# Replacements in a minibinder against Sulfurovum cytochrome C

The target is cytochrome C from Sulfurovum sp.

Target sequence: MKNVTKLALTALFGFAMLTTTVDAGSINKGQKIYAEKIKGQCADKTGGDFAVAFKQKEWEDAFKTGNFEVKVKEVCPKIETYKEKWTPHLFEFAYEYAGDTGNEPAC

Starting minibinder: SQADRILAGLERLLASGGHSPKKERDIIILIITVKILKGTYRRAMRAHRRKLKDPNLSPDERRAVEFQMERIQKAYKKYMDEFAEALLDLQAQ

Co-folded model of the target and the binder:
């Protein structure tokens, strides 16, 4: 028998947090873009090692001020090819797995 | 919708009576919770769909909104599946 009160509170809290965070591209797409387009230009650094370079707020501030590409290049200074259309997706990936989250990509 | 089917089942179960106070409380908590999540989900999806129709939305912003909607949909389905399981457990008591 499940604890119904625990289930209810978990769902209400978890879903409320999910639906109030709208500044998001695709985390899955960001992970894929990193692996396919960025990793080879970033000394084969894993996506997790890339994302932990900055805290959530640092990634967010860069994204909101139009400086996300600059922030990426701080981690990956040898990038030669970067498309602006990758930004919302790479941001969501980096934000989800940022250095202060404790999360690791499932890969 | 799955939420409406779950609510109908819970409301029928509550109306059938003969439940312990704890079981009755659990049924009522689930009814309230499903109603709240359904309302929250509908509002969130409407807001995101409206945002997608904004003529000033950049292509990257559009992709961000779409990803968030997909993540919301998956989470909603997961919670509805858990509520459906809880209903089955209560029906079996």
């Amino acid at each position: 028998m499940k604890n119904v009160t625990k289930l209810a509170l978990t769902a209400l809290f978890g879903f409320a947090m999910l639906t109030t965070t709208v500044d998001a591209g695709s985390i899955n797409k960001g992970q894929k873009i990193y692996a396919e387009k960025i990793k080879g230009q970033c000394a084969d650094k894993t996506g997790g090692d890339f994302a932990v370079a900055f805290k959530q707020k640092e990634w967010e501030d860069a994204f909101k001020t139009g400086n996300f590409e600059v922030k990426v290049k701080e981690v990956c200074p040898k990038i030669e090819t970067y498309k602006e259309k990758w930004t919302p997706h790479l941001f969501e990936f980096a934000y989800e797995y940022a250095g202060d989250t404790g999360n690791e990509p499932a890969c | 919708s799955q939420a409406d089917r779950i609510l109908a089942g819970l409301e029928r179960l509550l109306a059938s009576g003969g439940h312990s106070p704890k079981k009755e409380r659990d049924i009522i908590i689930l009814i309230i919770t499903v109603k709240i999540l359904k309302g929250t989900y509908r509002r969130a999806m409407r807001a995101h769909r409206r945002k997608l129709k904004d003529p000033n939305l950049s292509p990257d912003e559009r992709r961000a909104v779409e990803f968030q909607m997909e993540r919301i949909q998956k989470a909603y389905k997961k919670y509805m599946d858990e509520f459906a399981e809880a209903l089955l457990d209560l029906q079996a008591q």

Nothing here was measured: every structure and every effect on binding is a computed prediction.

## Trial 1: F83Y + Q93R

The starting design is the first template, the running best against which a variant is judged. Its Phe83, in helix 3, rests against the target's Leu7 and Ala11, while the terminal Gln93 has no lasting partner. The pair of replacements is predicted to weaken binding and is discarded. The variant cannot be placed reliably on the target. A hydroxyl may suit that nonpolar patch poorly, but neither replacement is tested alone.

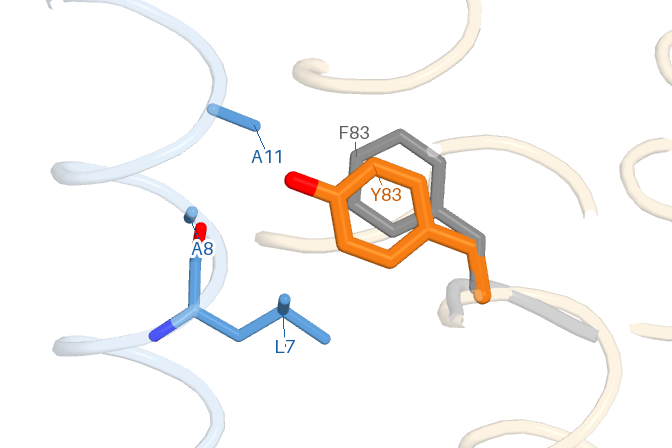
F83Y laid onto the template's pose near target Leu7, Ala8 and Ala11, with the old side chain gray, the new one orange and target residues blue. In every panel, a dashed line is a polar contact in that particular model; some don't hold up in repeat predictions, and the text doesn't count them.

## Trial 2: D89S

The binder's Asp89 only grazes the target's Met1 and Lys2. Predicted binding is essentially unchanged with serine, and the template stays. Ser89 finds no regular partner, suggesting that this peripheral position contributes little.

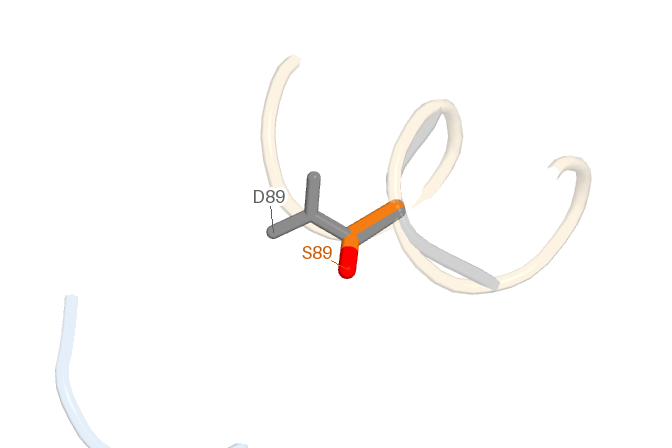
D89S, with no target residue near enough to be drawn.

## Trial 3: D60Q

Asp60, in binder helix 3, touches the target's Lys85 and Pro88 and hydrogen-bonds to the Lys85 backbone, but lies near the like-charged Glu84. Glutamine brings a predicted gain, and this variant becomes the template. The binder repositions: Gln60 meets target Glu92, Glu61 reaches target Ala24, and Arg63 settles against target Phe63 and Phe91. Relief of charge repulsion probably helps, along with a longer polar side chain.

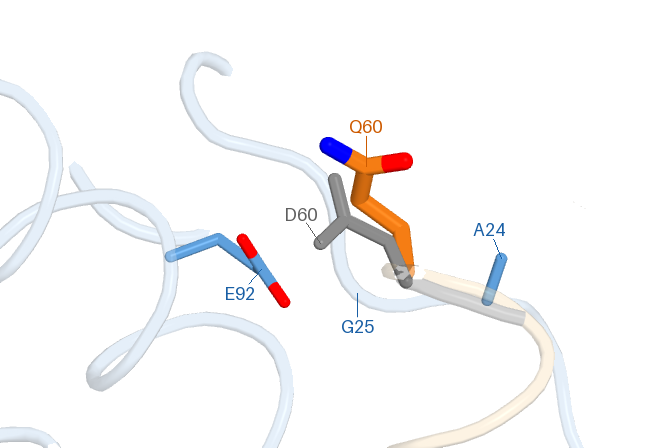
D60Q with target Ala24, Gly25 and Glu92, the old binder laid onto the new pose.

## Trial 4: E82Q

The binder's Glu82 lies against target Leu7. The amide makes no appreciable difference to predicted binding and is not kept. Gln82 holds the same contact, which presumably depends on the side chain's carbon stem more than its charge.

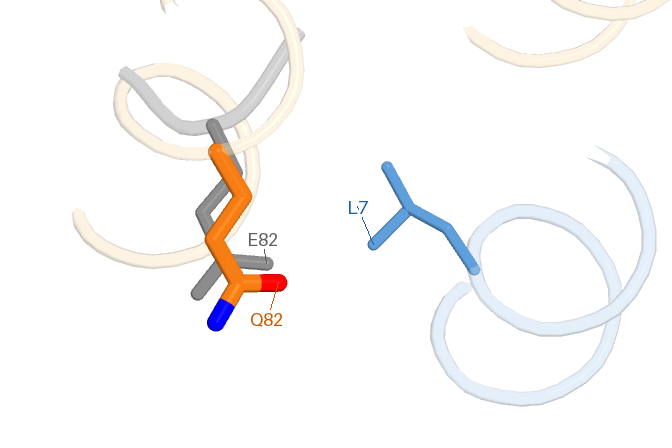
E82Q beside target Leu7.

## Trial 5: Q60I

The template's Gln60 touches target Glu92. Isoleucine causes a large predicted loss, so glutamine stays. Ile60 has no consistent partner, and the binder's Arg63 loses both its contact with target Phe63 and the salt bridge it makes to Glu92 in the template. A branched hydrocarbon seems ill suited to this acidic neighbourhood.

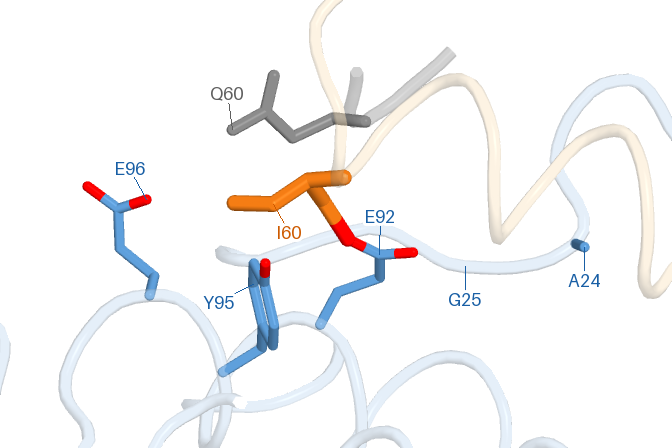
Q60I with target Ala24, Gly25, Glu92, Tyr95 and Glu96.

## Trial 6: R71S + Y79L

The binder's Arg71 lies along target Leu18 and forms a salt bridge with Glu84; its Tyr79 covers target Ala11 and Phe15. The variant is a poorer predicted binder and is dropped. Leu79 keeps both partners, whereas Ser71 scarcely reaches its own, and binder Glu82 leaves target Leu7. The missing salt bridge is a plausible cause, though the replacements cannot be separated.

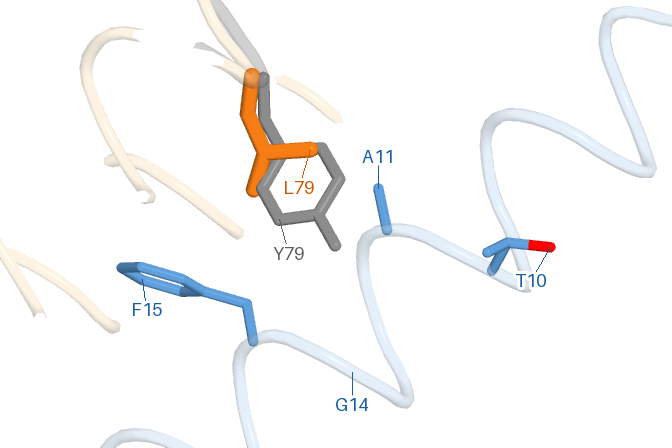
Y79L with target Thr10, Ala11, Gly14 and Phe15.

## Trial 7: E61W

Binder Glu61 sits against Ala24 in a target loop. Tryptophan is predicted to impair binding severely, and the template stands. Trp61 touches Ala24 and also target Pro88, but the binder moves, taking Gln60 off target Glu92 and Arg63 off target Phe63 and Phe91. The bulky ring apparently gains its contact at its neighbours' expense.

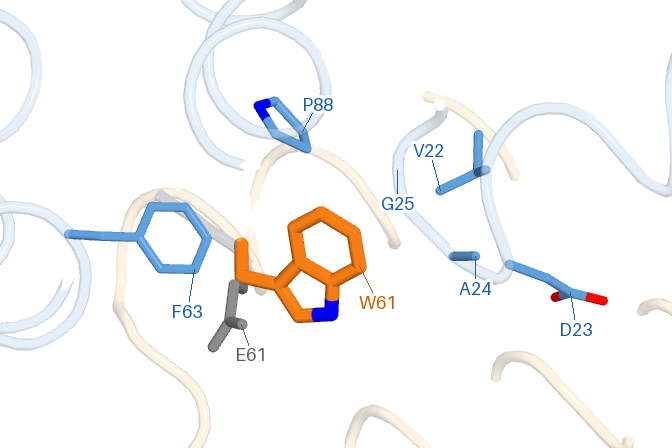
E61W with target Val22, Asp23, Ala24, Phe63 and Pro88, the old binder laid onto the new pose.

## Trial 8: Q60N

This replacement shortens the binder's Gln60, which contacts target Glu92, by one methylene. The result is a predicted loss, and it is not adopted. Asn60 merely brushes target Lys29. The binder slides, bringing its His48 and Lys51 to target Val22 while Arg63 gives up target Phe63, Phe91 and Glu92. Since asparagine is also a neutral amide, glutamine's reach probably matters.

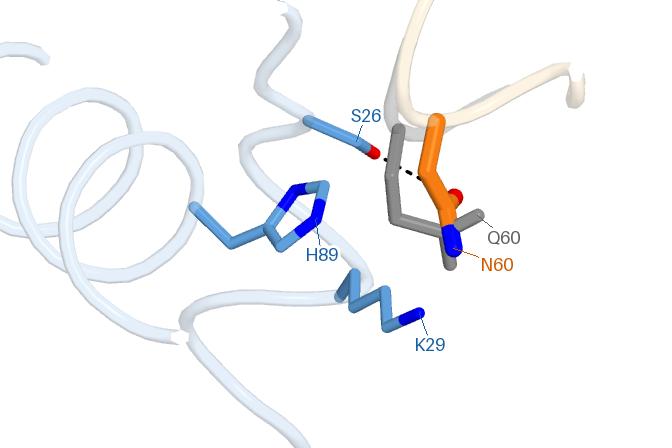
Q60N with target Ser26, Lys29 and His89, the old binder laid onto the new pose.

## Trial 9: E70M + I72A

In binder helix 3, Glu70 has no stable contact, while Ile72 touches target Phe15, Leu18 and Thr19. Together the replacements are predicted to strengthen binding, and both enter the template. Met70 reaches target Lys64 and Gly66. Ala72 only skims Phe15 and Leu18, but binder Gln68 now leans on Leu18 and hydrogen-bonds to the target's Thr20 backbone. The added nonpolar contact, the reseated Gln68 or both could be responsible.

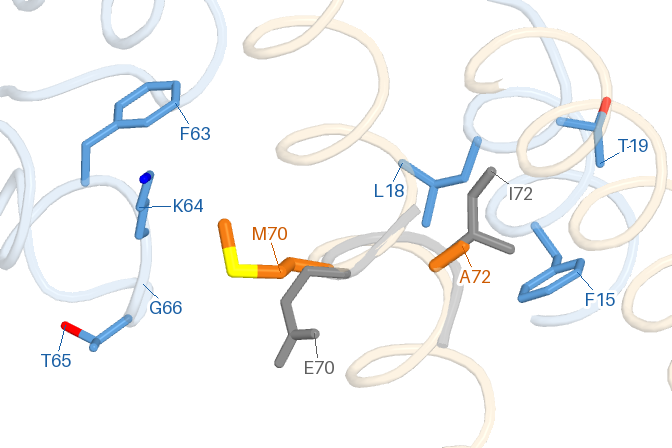
E70M + I72A with target Phe15, Leu18, Thr19, Lys64 and Gly66.

## Trial 10: Q60N + M70Q

The template's Gln60 meets target Glu92, and its Met70 meets target Lys64 and Gly66. A large predicted loss follows, and neither replacement is kept. Both new residues lack persistent partners, and the binder shifts, parting its Arg63 from target Phe91 and Glu92. This echoes Q60N alone; the polar Gln70 may add to the cost.

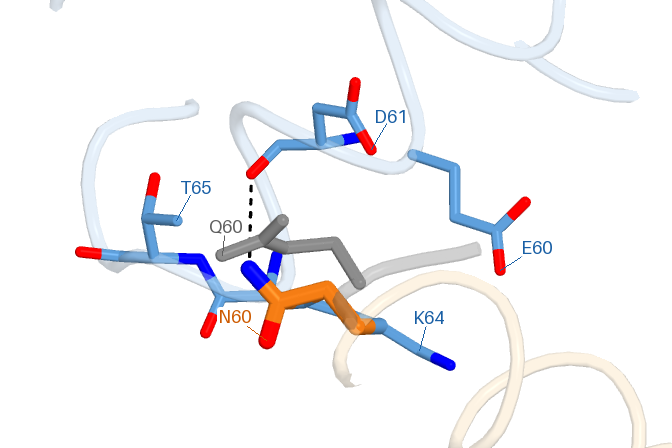
Q60N with the target's Glu60, Asp61, Lys64 and Thr65, the old binder laid onto the new pose.

## Trial 11: I36E + F67Y

Ile36, in binder helix 2, contacts target Leu12; Phe67, in helix 3, nestles among target Phe63, Glu84, Thr87 and Pro88. This combination is predicted to impair binding and is set aside. Glu36 hardly engages Leu12, and Tyr67 loses Glu84 while keeping the rest. Both add polarity where a hydrocarbon sat, and either might account for the result.

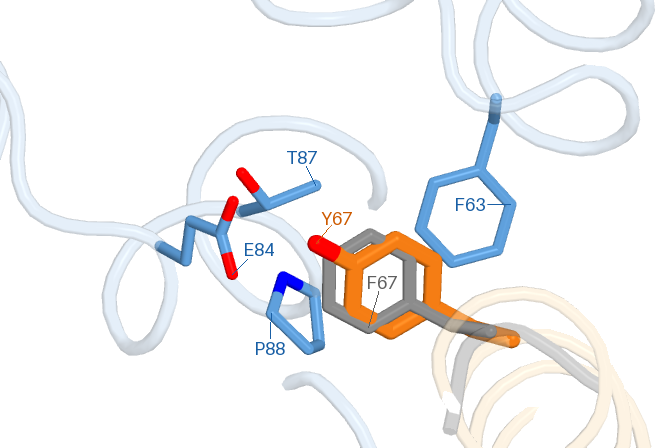
F67Y with target Phe63, Glu84, Thr87 and Pro88.

## Trial 12: V34I + A72I

Binder Val34 makes no sustained contact with the target, and Ala72 lightly touches target Phe15 and Leu18. The variant is a poorer predicted binder, so the template is retained. Ile34 also stays clear of the target. Ile72 regains Phe15, Leu18 and Thr19, while binder Gln68 stops leaning on Leu18. Isoleucine's branching may fit awkwardly at 72, but an effect of V34I cannot be excluded.

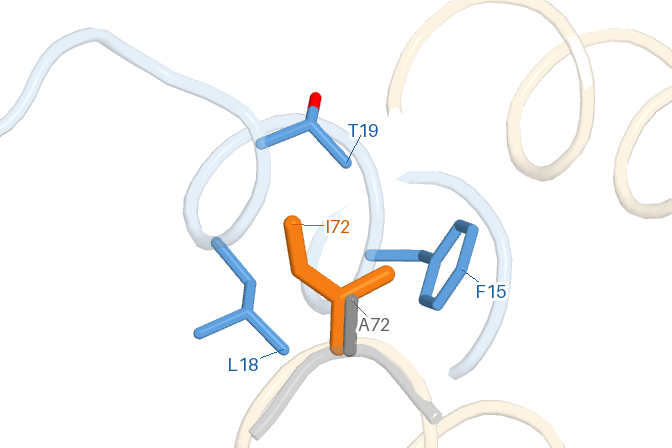
A72I with target Phe15, Leu18 and Thr19.

## Trial 13: Q60H + R63E

Binder Gln60 touches target Glu92, while Arg63 forms a salt bridge with it and lies against target Phe63 and Phe91. The pair is predicted to weaken binding greatly and is rejected. No dependable binding arrangement emerges. Glu63 would likely be repelled by Glu92, though the share due to His60 is unknown.

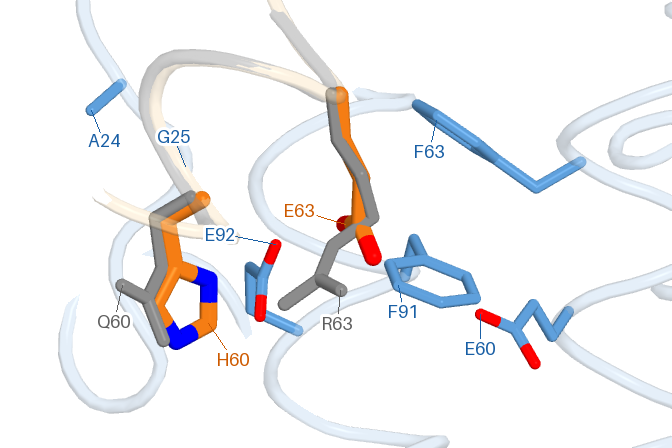
Q60H + R63E laid onto the template's pose, with the target's Ala24, Phe63, Phe91 and Glu92.

## Trial 14: M70I

The binder's Met70 spans target Lys64 and Gly66. Isoleucine leaves predicted binding about level, so methionine remains. Ile70 keeps only Gly66, and binder Lys74 gains a hydrogen bond to that residue's backbone. The site seems to accept more than one nonpolar shape.

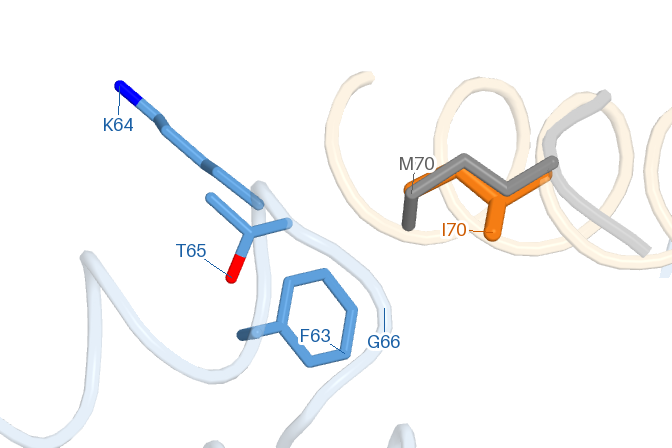
M70I with target Phe63, Lys64, Thr65 and Gly66.

## Trial 15: A72F

Binder Ala72 sits just within reach of target Phe15 and Leu18. Phenylalanine gives neither a predicted gain nor a loss, and is not carried forward. The ring engages both residues and Thr19, but binder Ala44 loses Thr19 and Gln68 loses its packing against Leu18. These changes may cancel. Bulk alone therefore seems not to explain the result in trial 12.

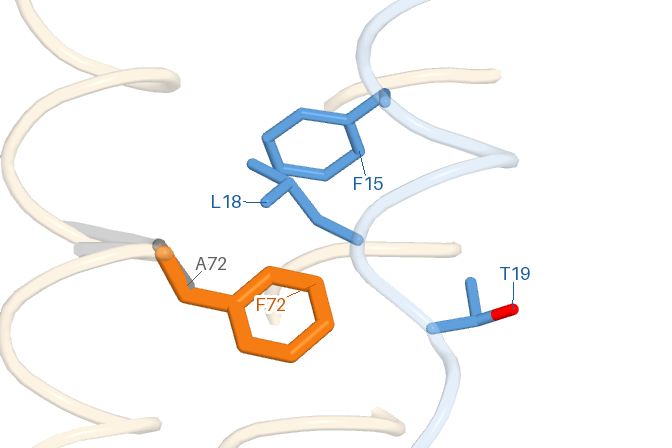
A72F with target Phe15, Leu18 and Thr19.

## Trial 16: Q60D + Q68H

Binder Gln60 contacts target Glu92. Gln68 hydrogen-bonds to the backbone of target Leu18 and Thr20, and rests against Leu18 and Val22. The variant is a far poorer predicted binder, leaving the template in place. Its position on the target is too uncertain to assign contacts. Asp60 reverses the replacement from trial 3 and probably contributes, perhaps together with His68.

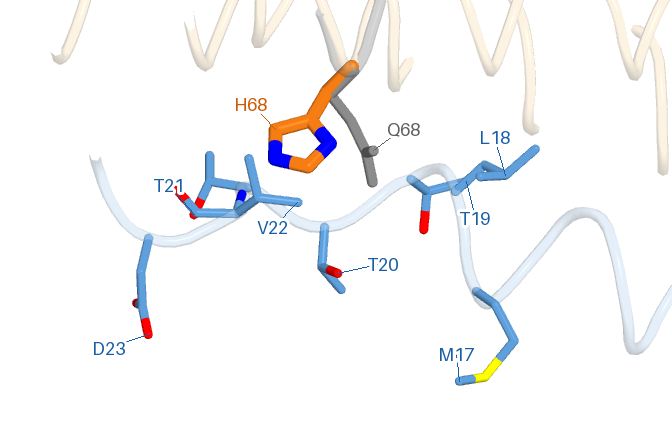
Q68H laid onto the template's pose, with target Leu18, Thr19, Thr20, Thr21 and Val22.

## Trial 17: Q68H + A72I

The binder's Gln68 grips the target backbone at Leu18 and Thr20, with Ala72 one turn away at the edge of target Phe15 and Leu18. The predicted loss is large, and both replacements are discarded. His68 keeps its packing and the bond to Leu18 but loses that to Thr20; Ile72 contacts Phe15, Leu18 and Thr19. A rigid ring may be unable to copy glutamine's hydrogen bonding, although Ile72 could share the cost.

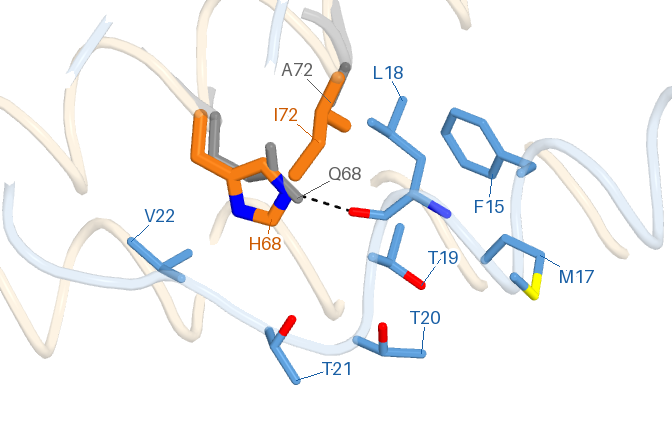
Q68H + A72I with target Phe15, Leu18, Thr19, Thr20 and Val22.

## Trial 18: R63N

Binder Arg63 stretches across the target's Phe63 and Phe91 and pairs with Glu92. Asparagine is predicted to weaken binding, so arginine stays. Asn63 retains Phe63 but loses Phe91, and a hydrogen bond takes the place of the salt bridge. Binder Glu66 gains a salt bridge to target Lys64, apparently too little to offset the lost length and charge.

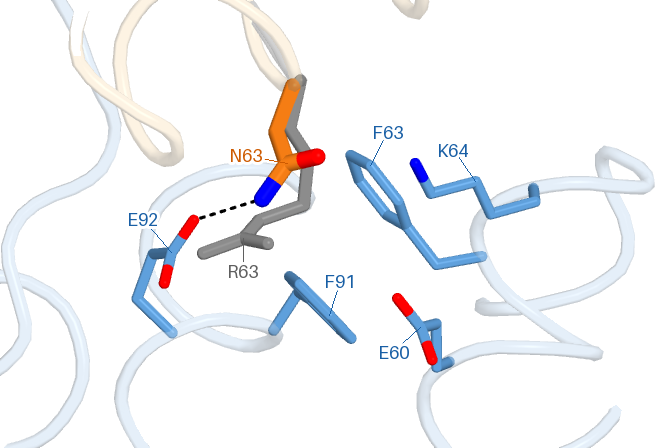
R63N with the target's Glu60, Phe63, Lys64, Phe91 and Glu92.

## Trial 19: Y41K

Tyr41, in binder helix 2, lies against target Phe15. With lysine, predicted binding is much the same, and the template is unchanged. Lys41 still touches Phe15, presumably through its methylenes, although binder Ala75 loses that contact. An aromatic ring appears optional here.

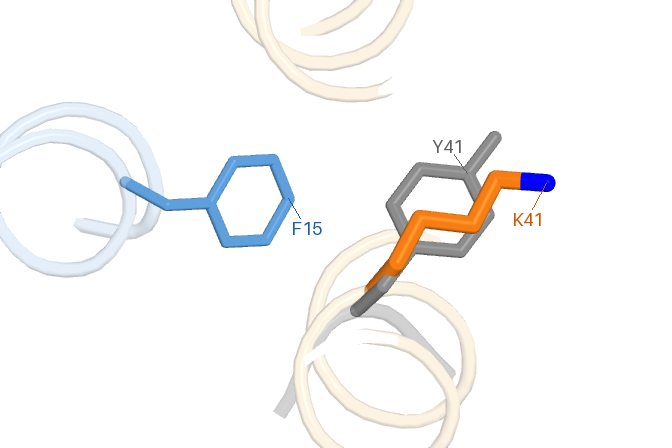
Y41K beside target Phe15.

## The final design: D60Q + E70M + I72A

The template from trial 9 is the best overall, and a far better predicted binder than the start, with a confidently modelled interface.

Final sequence: SQADRILAGLERLLASGGHSPKKERDIIILIITVKILKGTYRRAMRAHRRKLKDPNLSPQERRAVEFQMMRAQKAYKKYMDEFAEALLDLQAQ

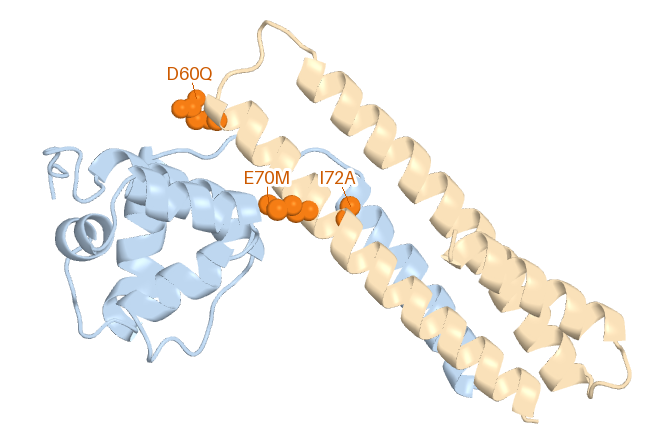
The whole final complex, target pale blue and binder pale orange, with the side chains of D60Q + E70M + I72A as orange spheres.

## What the predictions favor against this target

The modelled interface has two main parts. The target's nonpolar helical face, from Val4 to Thr19, is covered by binder helices 2 and 3, including Ile29, Leu30, Thr33, Ile36, Leu37, Tyr79 and Phe83. The predictions favor keeping this surface largely hydrophobic, although the evidence against polar groups at 36 and 83 comes from paired replacements.

The second part, around the target's Phe63, Glu84, Phe91 and Glu92, appears more exacting. The predictions favor glutamine at binder position 60, long and polar but uncharged, and arginine at 63, which combines aromatic contact with a salt bridge. With less direct evidence, they favor Phe67, Gln68 for backbone hydrogen bonds, Arg71 opposite target Glu84, and methionine or isoleucine at 70. Alanine suffices at 72, and binder positions 41, 82 and 89 tolerate the replacements tried.

The predictions disfavor aspartate, asparagine or isoleucine at binder position 60, tryptophan at 61 and a short neutral residue at 63. Glutamate at 63, histidine at 68 and a return to isoleucine at 72 are suspect, though never isolated. Extra contact by one side chain brings no predicted gain in these trials when it displaces the contacts of its neighbours.